Mutations in a nanobody against a Cannabis sativa 14-3-3 domain-containing protein

The target is a 14-3-3 domain-containing protein from Cannabis sativa, possibly a single domain of it: MAVTREDNVYMVKSRCWWAHIRGAKPILRCLQEYMVGPRRASWRIVSSIEQKEETRGNVEHVSTIKEYRSKIETELASIFDDILDLLERKLVPSATAAESKVFYLKMKGDIHRYLAEFQNGSD

The starting nanobody, numbered sequentially along its chain, is: QVQLQESGGGLVQAGGSLRLSCVASGRTSGLSMHVWFRQAPGKERKFVAAIRDGETRYAESVKGRFTISRDNAKNTVHLQMNSLKPEDTAVYYCHSLYSKTYDEYWGKGTQVTVSS

Folding the sequences together gives this model.
């Protein structure tokens, strides 16, 4: 049976929690690889197409593309909110090793940078 | 909060069996994942078995010999340990995770000793 896009997101997110057996970093790496990375790649492609269609004056194409880009941004924002909540409430405060603290703080910075991209290129 | 209590450990001869139990009490309705870890003297704590939403995972060293199961009605997780080896000697810890808040709960451990 074909699996819908929403079913894939649910299945991948559920599977990433199994990485807890190995700790919090593996959960975050799983989310980055399987949920964040693909959507960021799609976002960049769709944003590029949107800009080209705007230049060509294809108003109906631009409207459709913006709707799809906004859907991607909504999904990413939800994933980012979950990751930021976990980082801020649990992982950064409880990190004792400097390497772990650097890893978590870098991830927070990356997420904020990604969110800022939605504002700069897509309003 | 949640409290976890292990039971069922003890001394057993190689080839024997033991059944560990972990009873959860308190605000248990949000627990989403249950894990057994073990720690031999002087070694790091290691994964043994886990259960989540009816799915199970096992460390390679115990696969086929150990079975994790959950009795939701009694808030109890079991670890059936068969064909025990001296290498299985360790303190066994029950661990439960409340995924929504990433709250982790640990039992105090139960000693399993397998004599040759």

All structures and binding outcomes here are computed predictions, not measurements.

Trial 1. The binder's CDR3 takes two mutations, L to I at position 97 and S to R at position 99. Both original residues lie against the target's W17, and L97 also meets H20. Predicted binding is greatly reduced, and the starting design remains the baseline. The variant has no reliable placement on the target. A long, charged arginine may suit this aromatic patch poorly, or isoleucine's branching may disturb the loop.

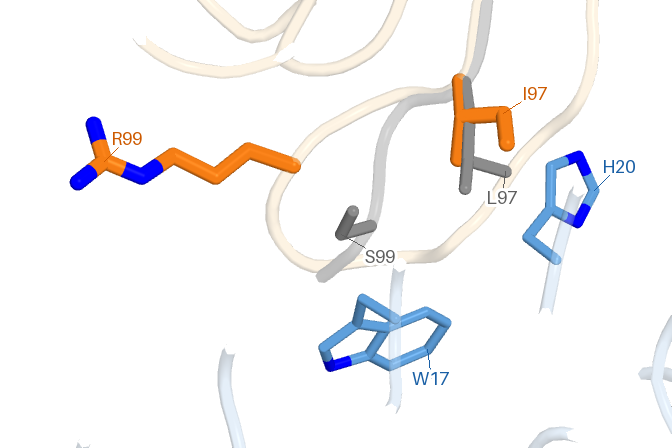
L to I at position 97 and S to R at position 99, overlaid on the earlier pose near W17 and H20, with old side chains gray, new ones orange and target residues blue. These views use one predicted model apiece and draw its polar contacts as dashes; a bond that most other predictions lack is treated as absent in the text.

Trial 2. The mutations are E to K at position 55 in CDR2 and, in CDR3, S to I at position 99 and E to T at position 104. E55 forms a salt bridge with the target's R15 and rests on W18, while S99 touches W17 and E104 touches H20. Predicted binding is improved, and all three enter the baseline. I99 packs against W17, whereas K55 and T104 only graze W18 and H20. Isoleucine plausibly gives the indole ring a better nonpolar partner, though its contribution is not isolated. The salt bridge appears dispensable.

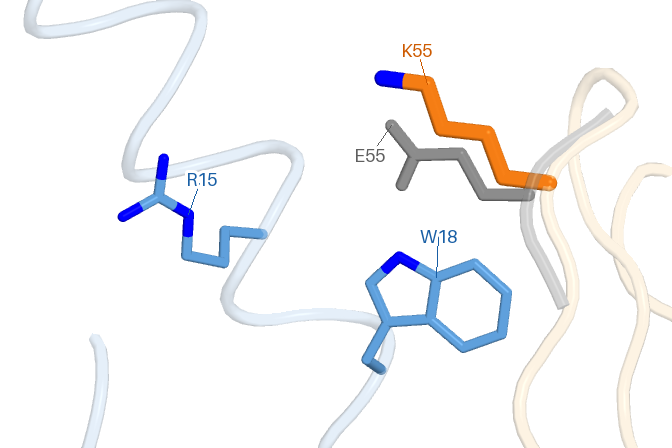
E to K at position 55, with the target's R15 and W18.

Trial 3. This trial combines I to M at position 51 with T to Y at position 101. I51, in CDR2, only brushes the target's W18, and T101 makes a backbone hydrogen bond to its R89. The pair is expected to help and is carried forward. M51 stays marginal, while Y101 trades the hydrogen bond for packing against R89, a common partnership for an aromatic ring. The binder's R52 gives up a hydrogen bond to the target's S14 and gains one to the V12 backbone, and I99 now reaches V12 too. This adjusted fit may explain the gain.

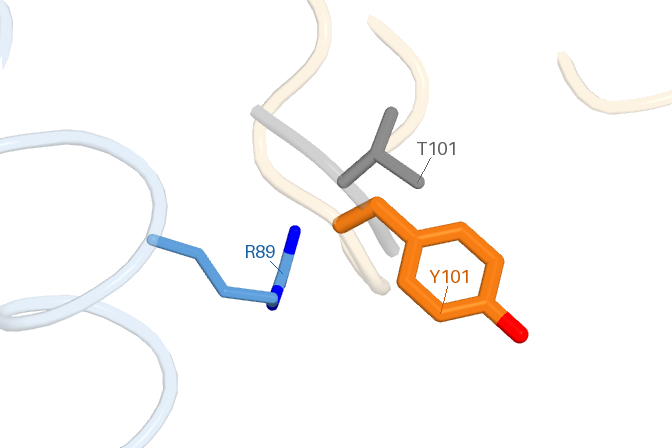
T to Y at position 101, with the target's R89.

Trial 4. The binder receives M to V at position 33, R to G at position 57 and I to L at position 99. M33, in CDR1, spans the target's W18, H20 and I21. R57 lies on W18, and I99 on V12 and W17. These mutations are expected to hurt badly and are dropped. No dependable complex emerges. Valine has less reach than methionine and glycine has no side chain, so lost cover around W18 is a likely cause.

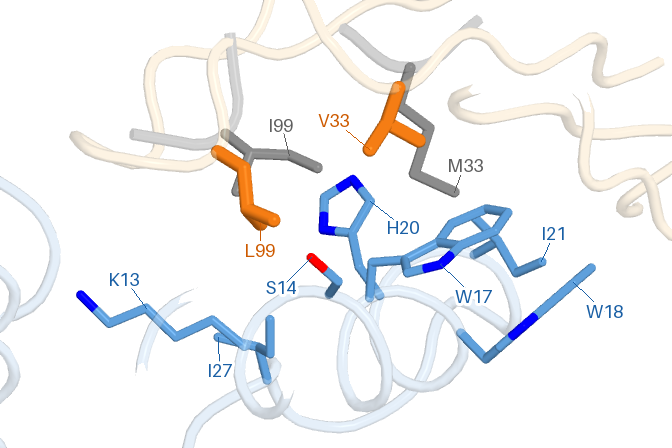
M to V at position 33 and I to L at position 99, with target residues including W17, W18, H20 and I21.

Trial 5. CDR2 takes A to K at position 50 and R to M at position 52. A50 sits against the target's W18 and I21, while R52 packs on W18 and hydrogen bonds to the backbone at V12 and S14. Predicted binding falls sharply, so the baseline stands. The binder's position is left uncertain. Lysine probably crowds a nonpolar spot that fits a methyl group, and methionine cannot donate arginine's side-chain hydrogen bonds.

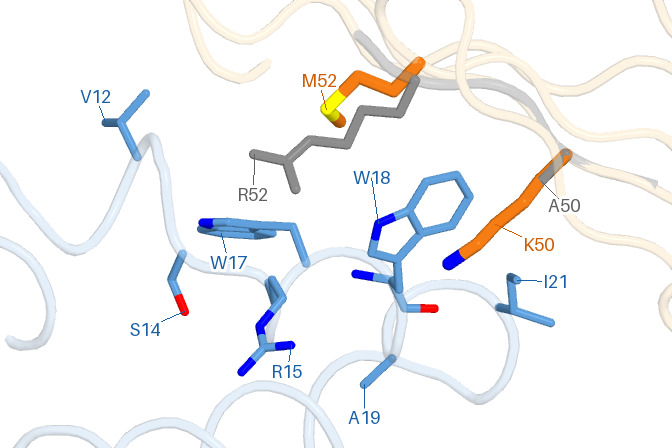
R to M at position 52 and A to K at position 50, overlaid on the earlier pose near the target's V12, S14, W18 and I21.

Trial 6. CDR3 changes by H to L at position 95, I to W at position 99 and K to Y at position 100. H95 both packs against and hydrogen bonds to the target's H20, I99 contacts V12 and W17, and K100 skims V12 and R89. The variant is set aside with much weaker predicted binding. It yields no trustworthy binding geometry. Leucine gives up the polar bond to H20, and two added aromatic side chains may overfill the loop.

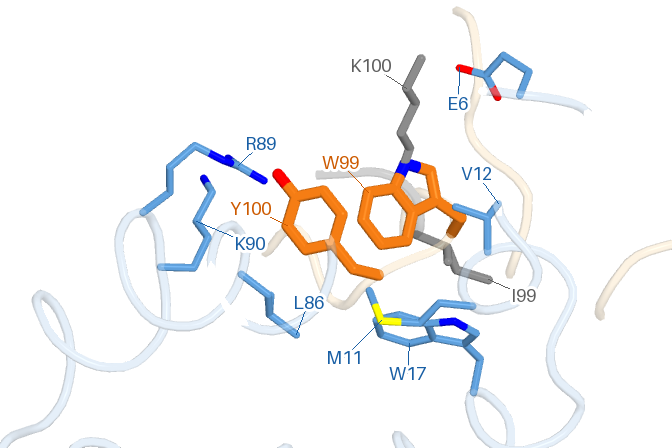
I to W at position 99 and K to Y at position 100, overlaid on the earlier pose near the target's V12, W17 and R89.

Trial 7. The mutations are K to F at position 55, H to L at position 95 and D to Q at position 103. K55 hardly contacts the target's W18, H95 bonds to H20, and D103 forms a salt bridge with K90. Predicted binding is far below the baseline's, and none is kept. The binder docks differently, with F55 against the target's R39 and E75, and L95 and Q103 just brushing C30 and I27. Losing two polar anchors may release the original pose, while an exposed phenylalanine could favor another surface.

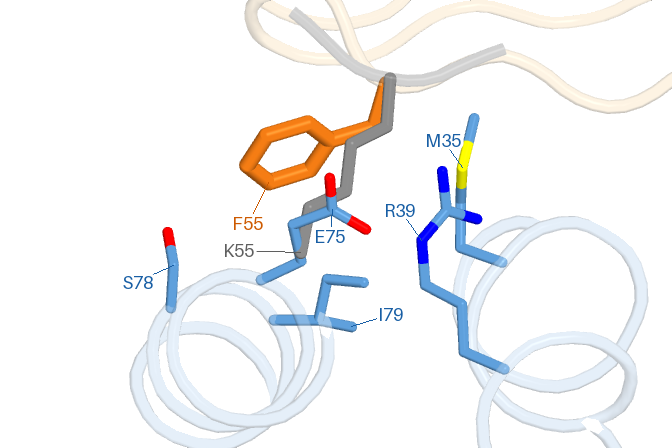
K to F at position 55, with the old binder overlaid on the new pose near the target's R39 and E75.

Trial 8. CDR3 takes L to S at position 97, I to P at position 99 and Y to D at position 102. L97 rests on the target's H20, and I99 on V12 and W17. Y102 contacts W17, H20, A24, I27, L86 and L91, and hydrogen bonds to H20. A large loss of binding is predicted, leaving the baseline in place. No convincing pose is found. Aspartate would put a charge among mostly nonpolar neighbors, serine removes packing, and proline may distort the loop.

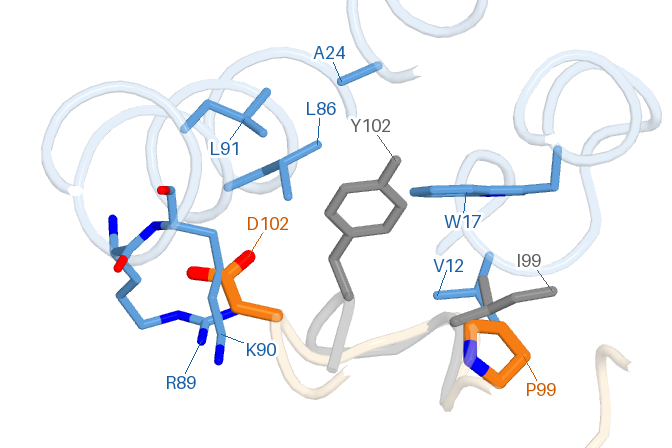
Y to D at position 102 and I to P at position 99, overlaid on the earlier pose near the target's V12, W17, L86 and L91.

Trial 9. Here the binder has R to W at position 57 and Y to Q at position 101. R57 lies against the target's W18, and Y101 against R89. The combination is expected to hurt severely and is discarded. The modelled complex is too uncertain to assign contacts. Each site loses an arginine paired with an aromatic ring, an interaction that the replacements may not match.

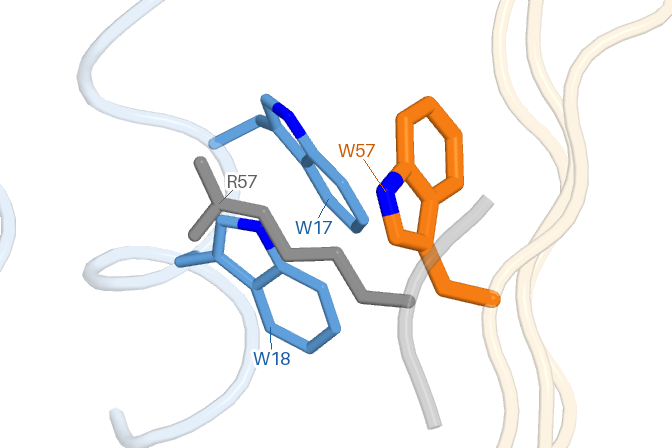
R to W at position 57, with the target's W17 and W18.

Trial 10. The same positions, facing the target's W18 and R89, receive R to M at position 57 and Y to F at position 101. Predicted binding is strongly reduced, and the baseline holds. M57 still packs on W18, but F101 only grazes R89 and K90. The binder's A50 leaves W18, I99 leaves V12, and R52 swaps its V12 backbone bond for one to S14. Either arginine's charged group or tyrosine's hydroxyl may help seat the binder, but the trial cannot separate them.

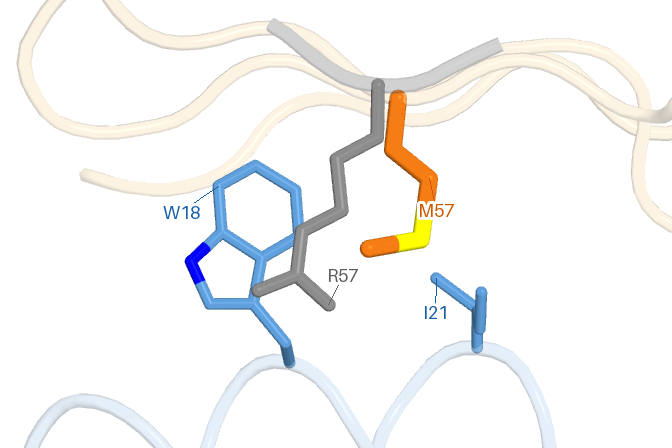
R to M at position 57, with the target's W18 and I21.

Trial 11. The mutations are A to N at position 50, R to Y at position 52 and Y to T at position 101. A50 and R52 share the target's W18, with A50 also meeting I21 and R52 bonding to V12 and S14. Y101 lies on R89. Binding is predicted to be much poorer, so these are not adopted. The binder lacks a well-defined placement. Asparagine may be too large and polar for position 50, and tyrosine is unlikely to reproduce arginine's bonds.

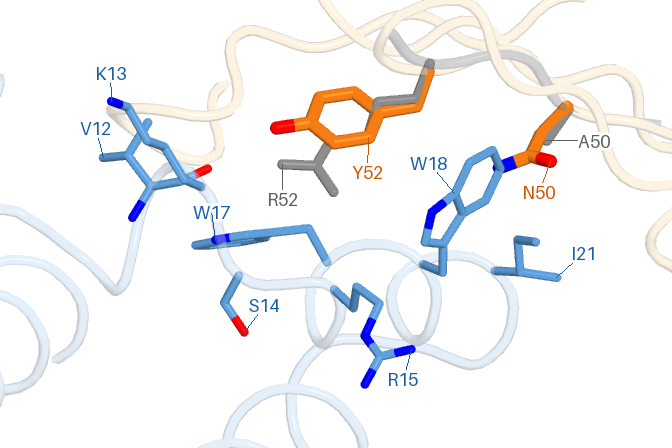
R to Y at position 52 and A to N at position 50, overlaid on the earlier pose near the target's V12, S14, W18 and I21.

Trial 12. Two starting residues return, through K to E at position 55 and Y to T at position 101. K55 has only glancing contact with the target's W18, while Y101 packs on R89. Predicted binding is reduced, and the baseline is retained. E55 packs on W18 without recovering its salt bridge, and T101 regains the backbone bond to R89. The binder's R52 shifts toward S14, and both it and I99 lose V12. Since M51 is still present, methionine alone seems insufficient to hold the V12 contacts.

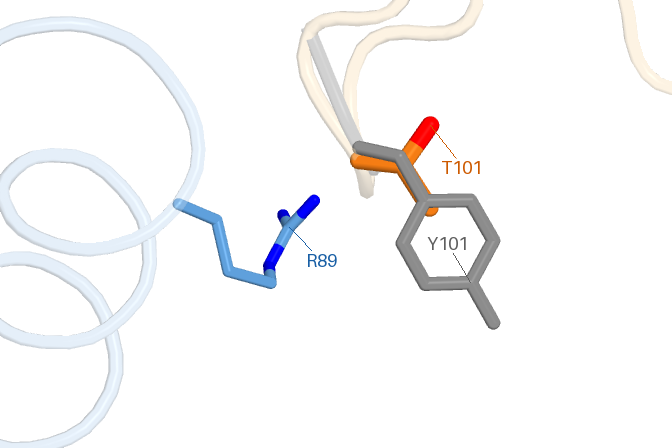
Y to T at position 101, with the target's R89.

Trial 13. Neighboring CDR3 residues change, Y to Q at position 101 and Y to L at position 102. Y101 covers the target's R89, and Y102 occupies the patch running from W17 and H20 to L86 and L91. This is expected to hurt a great deal, and the variant is left behind. It gives no credible docking. Leucine is nonpolar but lacks tyrosine's reach and hydroxyl, which may matter alongside the lost ring at position 101.

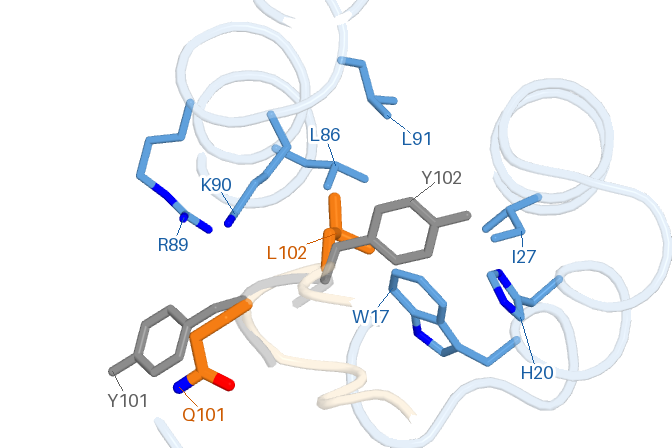
Y to L at position 102 and Y to Q at position 101, overlaid on the earlier pose near the target's W17, H20, L86 and R89.

Trial 14. The binder takes R to A at position 52, K to E at position 55 and Y to D at position 102. R52 bonds to the target's V12 and S14 and lies on W18, which K55 merely skims. Y102 makes the broad contact around H20. Predicted binding drops steeply, and the baseline carries on. No pose can be assigned with confidence. Removing major contacts from both CDR2 and CDR3 is a likelier cause than E55, which earlier complexes accommodate.

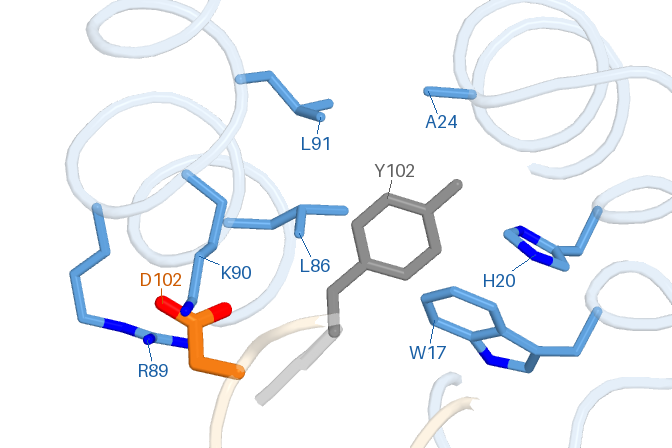
Y to D at position 102, overlaid on the earlier pose near the target's W17, H20, A24, L86 and L91.

Trial 15. This trial pairs A to R at position 50 with L to Y at position 97. A50 contacts the target's W18 and I21, and L97 contacts H20. The mutations are rejected, as predicted binding is far weaker. The arrangement of the complex is unresolved. Arginine, like lysine and asparagine before it, probably exceeds the room at position 50, though tyrosine may also fit poorly beside H20.

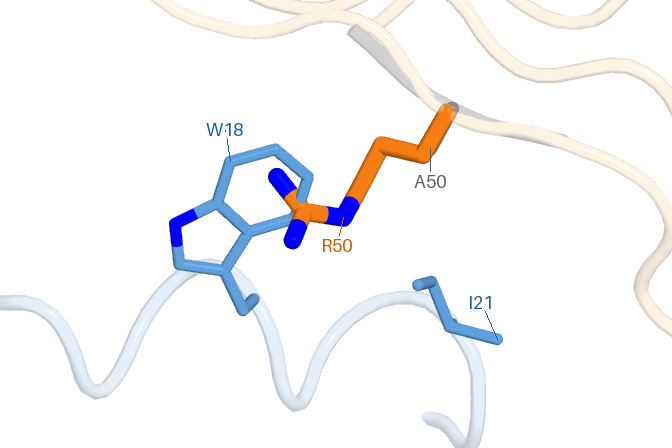
A to R at position 50, overlaid on the earlier pose near the target's W18 and I21.

Trial 16. The mutations are T to W at position 56 in CDR2 and Y to L at position 101. T56 lies at the fringe of the target's W18, and Y101 rests on R89. They are expected to hurt and are not kept. W56 remains peripheral despite its size, and L101 makes a backbone hydrogen bond to R89. The binder's A50 loses W18, R52 moves toward S14, and both R52 and I99 lose V12. The V12 contacts also disappear in the variants with F or T at position 101 that keep a pose, suggesting that tyrosine supports them.

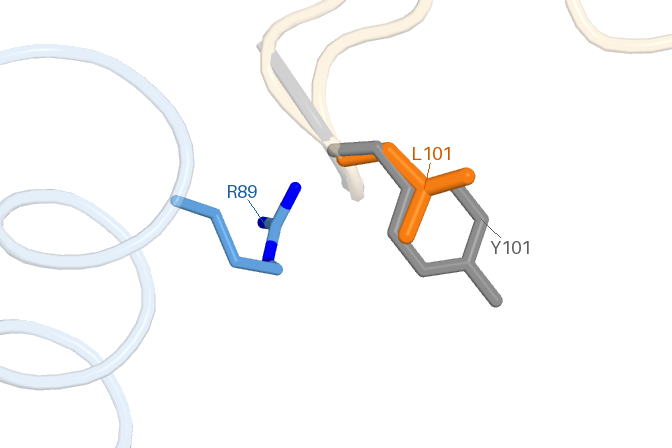
Y to L at position 101, with the target's R89.

The best design is the baseline from trial 3, carrying M51, K55, I99, Y101 and T104. Its predicted binding is greatly improved over the start, although confidence in the modelled interface is only moderate. Its sequence is: QVQLQESGGGLVQAGGSLRLSCVASGRTSGLSMHVWFRQAPGKERKFVAAMRDGKTRYAESVKGRFTISRDNAKNTVHLQMNSLKPEDTAVYYCHSLYIKYYDTYWGKGTQVTVSS

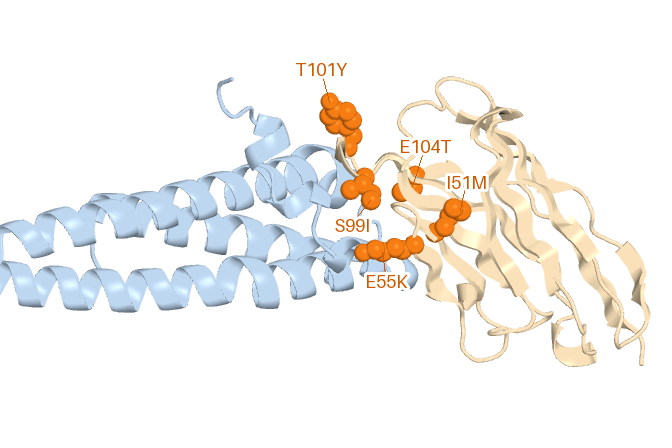
The whole final complex, with the target pale blue, the binder pale orange and side chains that differ from the start shown as orange spheres.

The predictions favor a binder that covers the target's W17, W18, H20 and I21 and extends to the helix bearing L86, R89, K90 and L91. Around W18 and I21, they favor the binder's flexible, nonpolar M33, the aromatic framework residue F47 and a small A50. Arginines at positions 52 and 57 lie on W18, with R52 also bonding to the target's backbone.

In CDR3, the favored residues are H95 to hydrogen bond with the target's H20, L97 to pack beside it, and I99 against V12 and W17. Tyrosine is preferred at position 101 against R89, and at position 102, where it combines broad nonpolar packing with a bond to H20. The acidic D103 complements the target's K90, whereas a salt bridge to R15 appears optional.

The predictions argue against larger or charged residues at position 50, replacing either arginine or either tyrosine, and removing the polar partners of H20 and K90. Even conservative swaps appear in variants with large predicted losses. Every trial combines mutations, so these preferences are inferences, best supported at positions where several different replacements accompany a loss.